# Fitting a minibinder to a DUF6788 family protein

The target is a DUF6788 family protein from Propionibacteriales, or possibly one domain of it. Its site consists mostly of strands and loops and is rich in arginine.

Target sequence: MVVVFEQWSAAELEAERRRLAESLAGLSDFTPASLHEEWRRCGKPTCRCARPGDPGHGPRHRLVRRQAGRVVTRQVPAGLVAEYRERTGRWADFQQACGRLAEVNAELDRRRLLAGVPDRRPVTDAEKGGSKPGSTPAG

Starting binder, a helical design of 65 residues: MKKDFLDKFDENDEDDRFFIYQLKKRGQSYEEFAKSILSDEEFEKAFDELWNGEDDELLREFLAQ

Predicted starting complex, target first:
């Protein structure tokens, strides 16, 4: 789903920023990886895994992450799979919330940087001065 | 596009290496397992047991290598 923050009010953006900050705090005990399932065909022609549509033997579970440009994997013991599904789920939610928070702040910054942009014509020496019409700038 | 296990195990794949580690712990080589004369049902069960890696203590031992 694409969210267009340009259509939100400043108050709505600020409320979303507060909501995201609270969400991030609740997600902080995560595992920074994805949980993958691995299935394998054994290769014996008489095995069920040779049949069309059979998923193969498995699943085995791995944690997978990119670290310093390398893909790092680690097998997950069966008794820990449910826990790591939750922990990696929190990491995925954390990343999504961080990205969304970045977009909220980017839009608020865009508005702040554009606020009060003056008339872009050059200021001449004749135009310096007070509030009076036709005032000449003091040099 | 992994090859079937019985064609060639992949020494760079941790799951394949753990499968072989389990065989070694029971005194069996990859070649002996691949050529076993088990019935189809027995082979399927044996492969499932080794591939699924349900012995968490043995897996932890393997990962500590």
């Amino acid at each position: 789903m694409v969210v267009v923050f340009e259509q939100w009010s400043a108050a709505e953006l600020e409320a979303e920023r507060r909501r995201l900050a609270e969400s991030l705090a609740g997600l902080s005990d995560f595992t920074p990886a994805s949980l993958h399932e691995e299935w394998r065909r054994c290769g014996k022609p008489t095995c069920r895994c040779a049949r069309p549509g059979d998923p193969g033997h498995g699943p085995r579970h791995r944690l997978v992450r990119r670290q310093a440009g390398r893909v790092v994997t680690r097998q997950v013991p069966a008794g820990l799979v449910a826990e790591y599904r939750e922990r990696t789920g929190r990491w995925a939610d954390f990343q999504q919330a961080c990205g969304r928070l970045a977009e909220v702040n980017a839009e608020l910054d865009r508005r702040r940087l554009l606020a009060g942009v003056p008339d872009r014509r050059p200021v001449t020496d004749a135009e310096k001065g007070g509030s009076k019409p036709g005032s000449t700038p003091a040099g | 596009m992994k090859k079937d296990f019985l064609d060639k195990f992949d020494e760079n794949d941790e799951d394949d290496r753990f499968f072989i580690y389990q065989l070694k712990k029971r005194g069996q080589s990859y070649e002996e397992f691949a050529k076993s004369i088990l019935s189809d049902e027995e082979f399927e069960k044996a492969f499932d047991e080794l591939w699924n890696g349900e012995d968490d203590e043995l897996l932890r031992e393997f990962l500590a290598q």

All structures and outcomes here come from computer prediction, with nothing measured. Each step mutates the binder and compares it with the baseline, the best design so far.

## Acidic and aromatic contacts

Step 1. Binder Asp40, in helix 4, forms a salt bridge with target Lys44 and a hydrogen bond with target Thr46. Is aspartate 40 to glycine predicted to strengthen or weaken binding?

Result: Predicted to weaken it. No reliable pose emerges. Losing the carboxylate probably matters, and glycine may also loosen the helix.

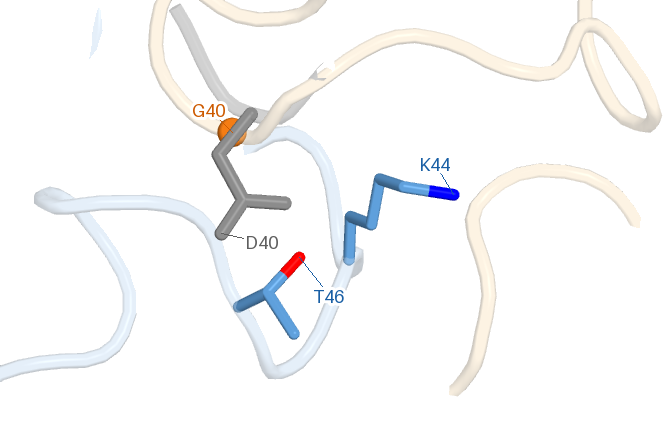
Aspartate 40 to glycine beside target Lys44 and Thr46, with the old residue gray, the new orange and the target blue. Only one of the repeated predictions is pictured each time, with dashes for its possible hydrogen bonds; the discussion ignores those that don't recur across predictions.

Step 2. Aspartate 13 to alanine, aspartate 56 to asparagine and leucine 63 to alanine replace residues touching target Arg62, Pro77 through Gly79, and Arg74, respectively. Which binds more strongly in prediction, variant or baseline?

Result: The baseline, by far. The variant's placement is uncertain. Removing the Arg62 salt bridge may contribute, but no mutation is isolated.

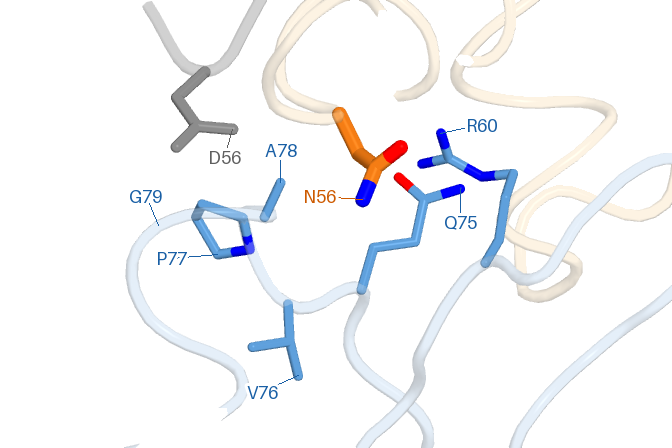
Aspartate 56 to asparagine, overlaid on the earlier pose near target Pro77, Ala78 and Gly79.

Step 3. Binder Glu44, in helix 4, lies against target Cys47 and Arg48, hydrogen bonding to the latter's backbone. Would glutamate 44 to arginine be a setback?

Result: Yes, predicted binding worsens, with no dependable pose. Arginine may fit poorly and repel target Arg48.

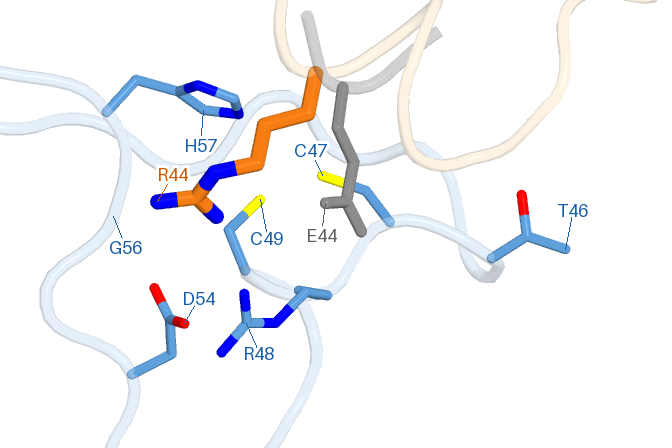
Glutamate 44 to arginine near target Cys47, Arg48 and His57.

Step 4. Binder Asp15, in helix 2, pairs with target Arg60 and Arg62 and hydrogen bonds to target Gln75. Does aspartate 15 to glutamine strengthen or weaken predicted binding?

Result: It weakens it, leaving the pose unresolved. Glutamine removes the charge and adds length, which this spot may not accommodate.

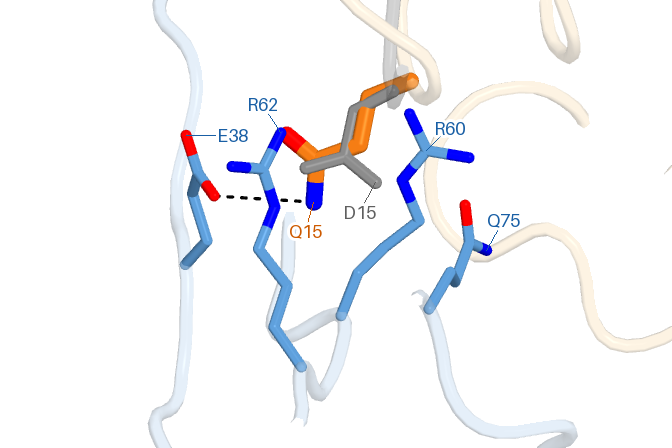
Aspartate 15 to glutamine among target Arg60, Arg62 and Gln75.

Step 5. Binder Phe18 rests on target Arg60, Phe43 on target Cys42 and Lys44, and Phe62 grazes target Gln75. How do phenylalanine 18 to tyrosine, phenylalanine 43 to leucine and phenylalanine 62 to alanine together rank against the baseline?

Result: The baseline is predicted to bind far more strongly. The variant cannot be placed reliably, perhaps because aromatic packing suffers at the interface or within the binder.

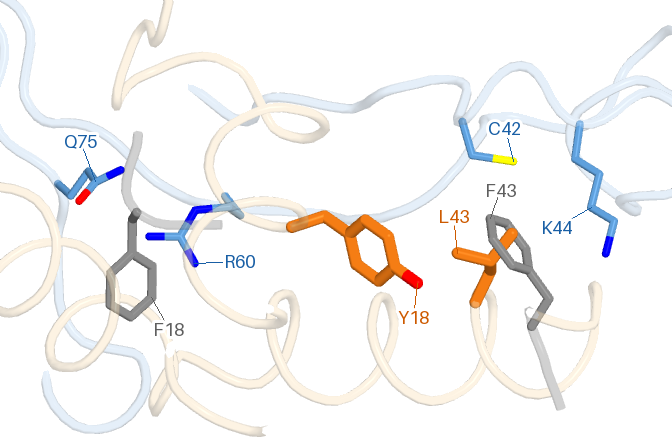
Phenylalanine 43 to leucine and phenylalanine 18 to tyrosine, overlaid on the earlier pose by target Cys42, Lys44 and Arg60.

Step 6. Binder Phe9 has no steady target contact, Asp15 pairs with target Arg60 and Arg62, and Asp56 bonds to the target backbone at Ala78 and Gly79. Would phenylalanine 9 to methionine, aspartate 15 to serine and aspartate 56 to valine set the binder back?

Result: No, predicted binding improves, and this becomes the baseline. Met9 brushes target Arg40, and Val56 sits against target Pro77. Ser15 touches both arginines and keeps the hydrogen bond to target Gln75. Binder Asp16 gains a salt bridge to target Arg60, while Asp4 loses one to target Arg41. Compact serine and nonpolar valine plausibly suit their neighbors, though neither can be credited alone.

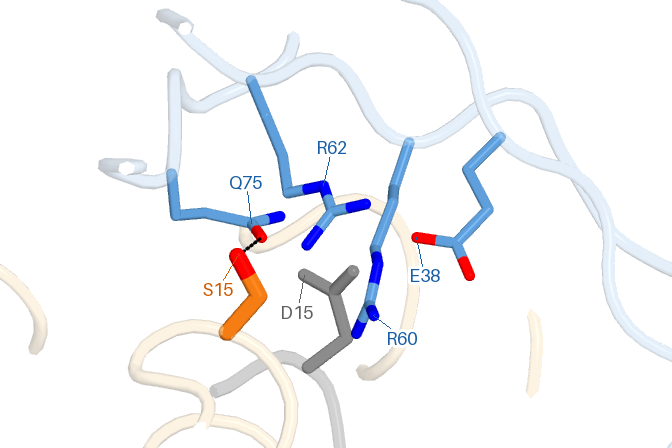
Aspartate 15 to serine among target Arg60, Arg62 and Gln75.

## The rim and helix 4

Step 7. Binder loop residue Glu54 only skims target Ala78. Is glutamate 54 to tyrosine expected to strengthen or weaken binding?

Result: Expected to weaken it greatly, with no convincing pose. So faint an original contact does not explain the loss.

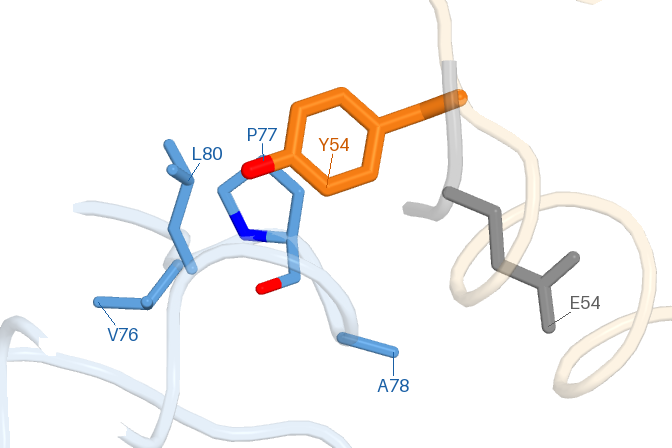
Glutamate 54 to tyrosine, overlaid on the earlier pose near target Pro77 and Ala78.

Step 8. Binder Glu14, in helix 2, forms a salt bridge with target Arg74. Which ranks higher, glutamate 14 to arginine or the baseline?

Result: The baseline has much stronger predicted binding. The variant's pose is uncertain, but a positive charge beside target Arg74 probably brings repulsion.

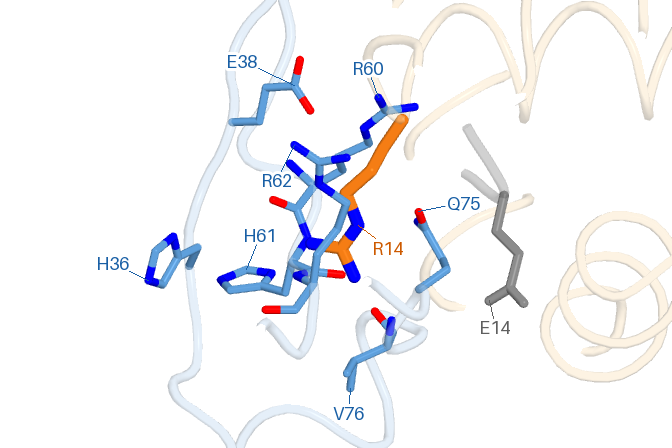
Glutamate 14 to arginine, overlaid on the earlier pose near target Arg60, Arg62 and Gln75.

Step 9. Binder Glu44 touches target Cys47, Arg48 and His57; Trp51 nestles against target Glu38, Arg40 and Arg60; Asn52's backbone bonds to target Gln75. Would glutamate 44 to asparagine, tryptophan 51 to aspartate and asparagine 52 to glutamine lose ground?

Result: Yes, modelled binding worsens and the pose becomes doubtful. Losing the broad tryptophan ring is a plausible cause, though it is not tested alone.

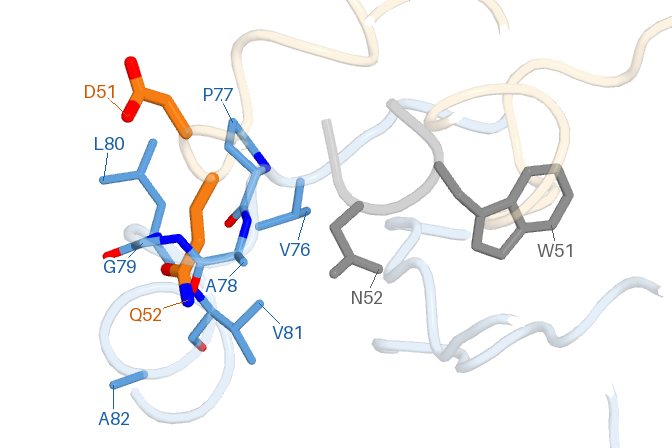
Tryptophan 51 to aspartate and asparagine 52 to glutamine, overlaid on the earlier pose near target Pro77 and Ala78.

Step 10. Glutamate 44 to aspartate shortens the side chain reaching target Cys47, Arg48 and His57. Does predicted binding strengthen or weaken?

Result: It weakens sharply, without a trustworthy pose. Since the charge is unchanged, glutamate's particular reach seems important.

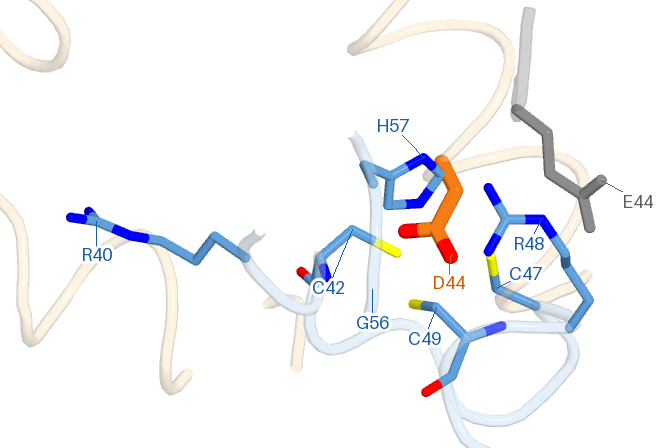
Glutamate 44 to aspartate, overlaid on the earlier pose by target Cys47, Arg48 and His57.

Step 11. Glutamate 54 to leucine alters the loop position grazing target Ala78. Which binds more strongly in the model, variant or baseline?

Result: The baseline, by a wide margin. The variant has no clear placement, and contacts offer no explanation. Given tyrosine's similar effect, this loop may prefer a charged, water-facing residue.

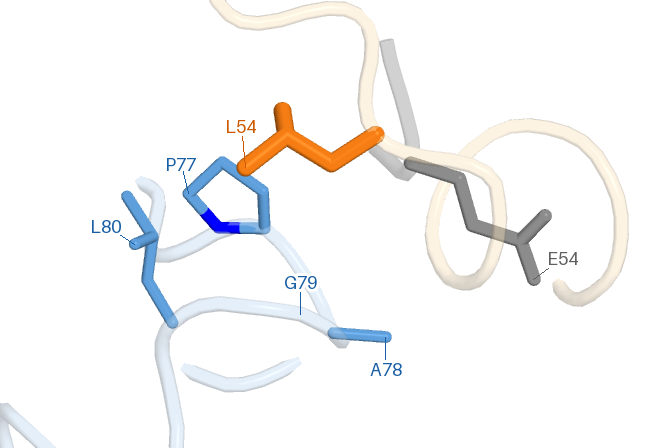
Glutamate 54 to leucine, overlaid on the earlier pose near target Pro77 and Ala78.

Step 12. Binder Phe18 now skims target Gln75, which also bonds to binder Asn52's backbone, while Phe43 covers target Cys42 and Lys44. Would phenylalanine 18 to tyrosine, phenylalanine 43 to leucine and asparagine 52 to aspartate be a move backward?

Result: Yes, computed binding worsens greatly, and no pose is secure. The two mutations shared with step 5 are suspects, but their effects remain unseparated.

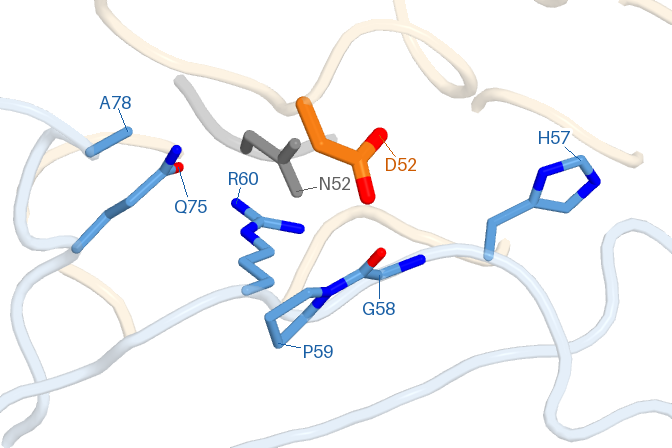
Asparagine 52 to aspartate near target Arg60, Gln75 and Ala78.

## Outer helices and a connecting loop

Step 13. Binder Lys2 shares a backbone hydrogen bond with target Gly43, Ile37 has no lasting target contact, and Leu59 meets target Gln75 and Pro77. Are lysine 2 to tyrosine, isoleucine 37 to phenylalanine and leucine 59 to tyrosine predicted to strengthen or weaken binding?

Result: Predicted to strengthen it, and all three carry forward. Tyr2 keeps the backbone bond and lies against target Gly43 and Lys44. Tyr59 retains leucine's packing and adds a hydrogen bond to the backbone of target Gln75. Broader packing and less positive charge may both help, though individual contributions are unknown. Phe37 still makes no steady contact.

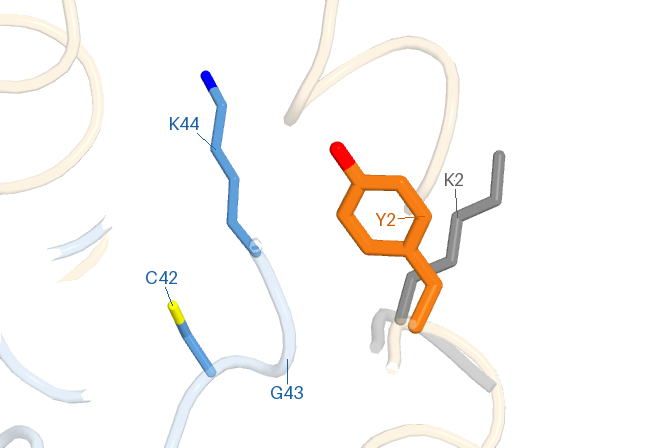
Lysine 2 to tyrosine beside target Cys42, Gly43 and Lys44.

Step 14. Binder loop residue Leu38 has no consistent target contact. How does leucine 38 to lysine rank against the baseline?

Result: The variant appears stronger in prediction and becomes the baseline. Lys38 has no steady partner on the target either, so contacts do not explain the gain.

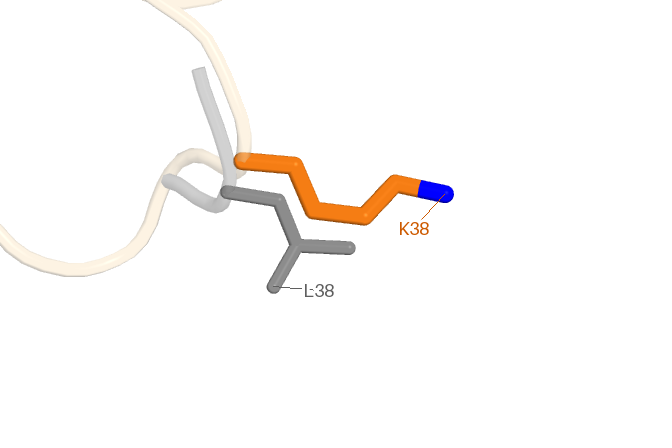
Leucine 38 to lysine, with no target residue near enough to draw.

## Helix 2 and the central face

Step 15. Binder Asp16 forms salt bridges with target Arg40 and Arg60. Would aspartate 16 to glutamate be a setback?

Result: Yes, predicted binding falls steeply, although both bridges persist. Binder Trp51 and Gly53 lose hydrogen bonds to the target backbone at Glu38 and Ala78, while Asp13 gains one to target Thr73. The longer side chain may nudge the binder out of register.

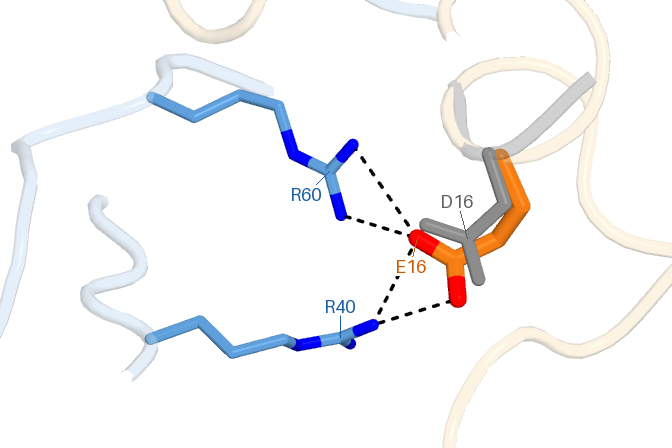
Aspartate 16 to glutamate with target Arg40 and Arg60.

Step 16. Binder Met9 brushes target Arg40, Phe47 presses against target Cys42 and His57, and Gly53 shares a backbone bond with target Ala78. Do methionine 9 to tryptophan, phenylalanine 47 to leucine and glycine 53 to aspartate strengthen or weaken modelled binding?

Result: They weaken it greatly, leaving no credible pose. Added bulk, lost ring packing or a less flexible loop could each be responsible.

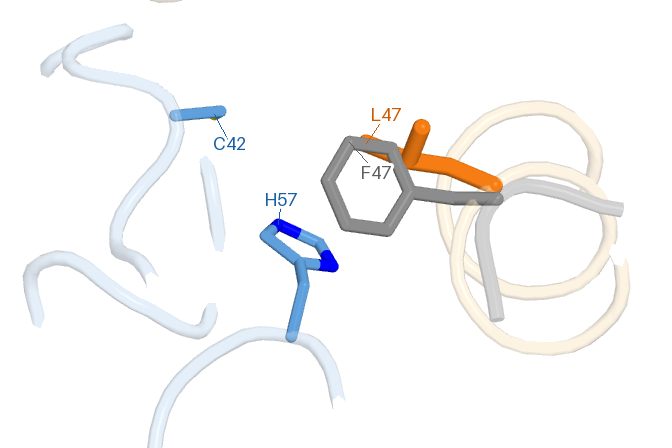
Phenylalanine 47 to leucine beside target Cys42 and His57.

Step 17. Glutamate 14 to glutamine neutralizes the side chain paired with target Arg74. Which ranks higher, variant or baseline?

Result: The variant is predicted to bind more strongly and is kept. Gln14 still lies against target Arg74 and hydrogen bonds to the backbone of target Gln75. That bond may outweigh the lost salt bridge, without the repulsion arginine probably brings.

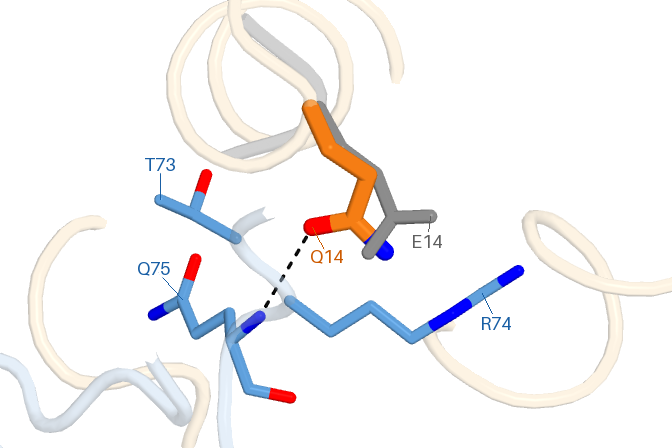
Glutamate 14 to glutamine beside target Thr73, Arg74 and Gln75.

## The whole interface

The best design combines steps 6, 13, 14 and 17. It ranks far above the start, and its interface is predicted with confidence.

Final sequence: MYKDFLDKMDENDQSDRFFIYQLKKRGQSYEEFAKSFKSDEEFEKAFDELWNGEDVELYREFLAQ

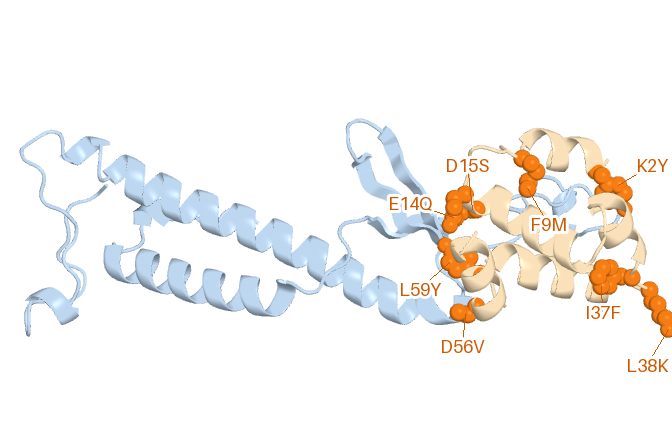
The final complex, with the target pale blue, the binder pale orange and mutated side chains as orange spheres.

The predictions favor binder acids of particular lengths: Asp16 by target Arg40 and Arg60, and Glu44 by target Cys47 and His57. They also favor keeping Asp40 against target Lys44. Yet this basic site does not demand an acid everywhere, since neutral Gln14 and small, polar Ser15 suit the area around target Gln75.

The preferred design packs Phe5, Phe43 and Phe47 around target Cys42, and Trp51 against target Arg40 and Arg60. Binder Tyr2 covers target Gly43 and Lys44, while Val56 and Tyr59 meet target Pro77. Support for these residues and Ser15 comes only from modelled contacts or combined mutations.

The predictions argue against arginine at binder positions 14 and 44, glutamine at 15, glycine at 40, tyrosine or leucine at 54, and exchanging aspartate and glutamate at 16 or 44.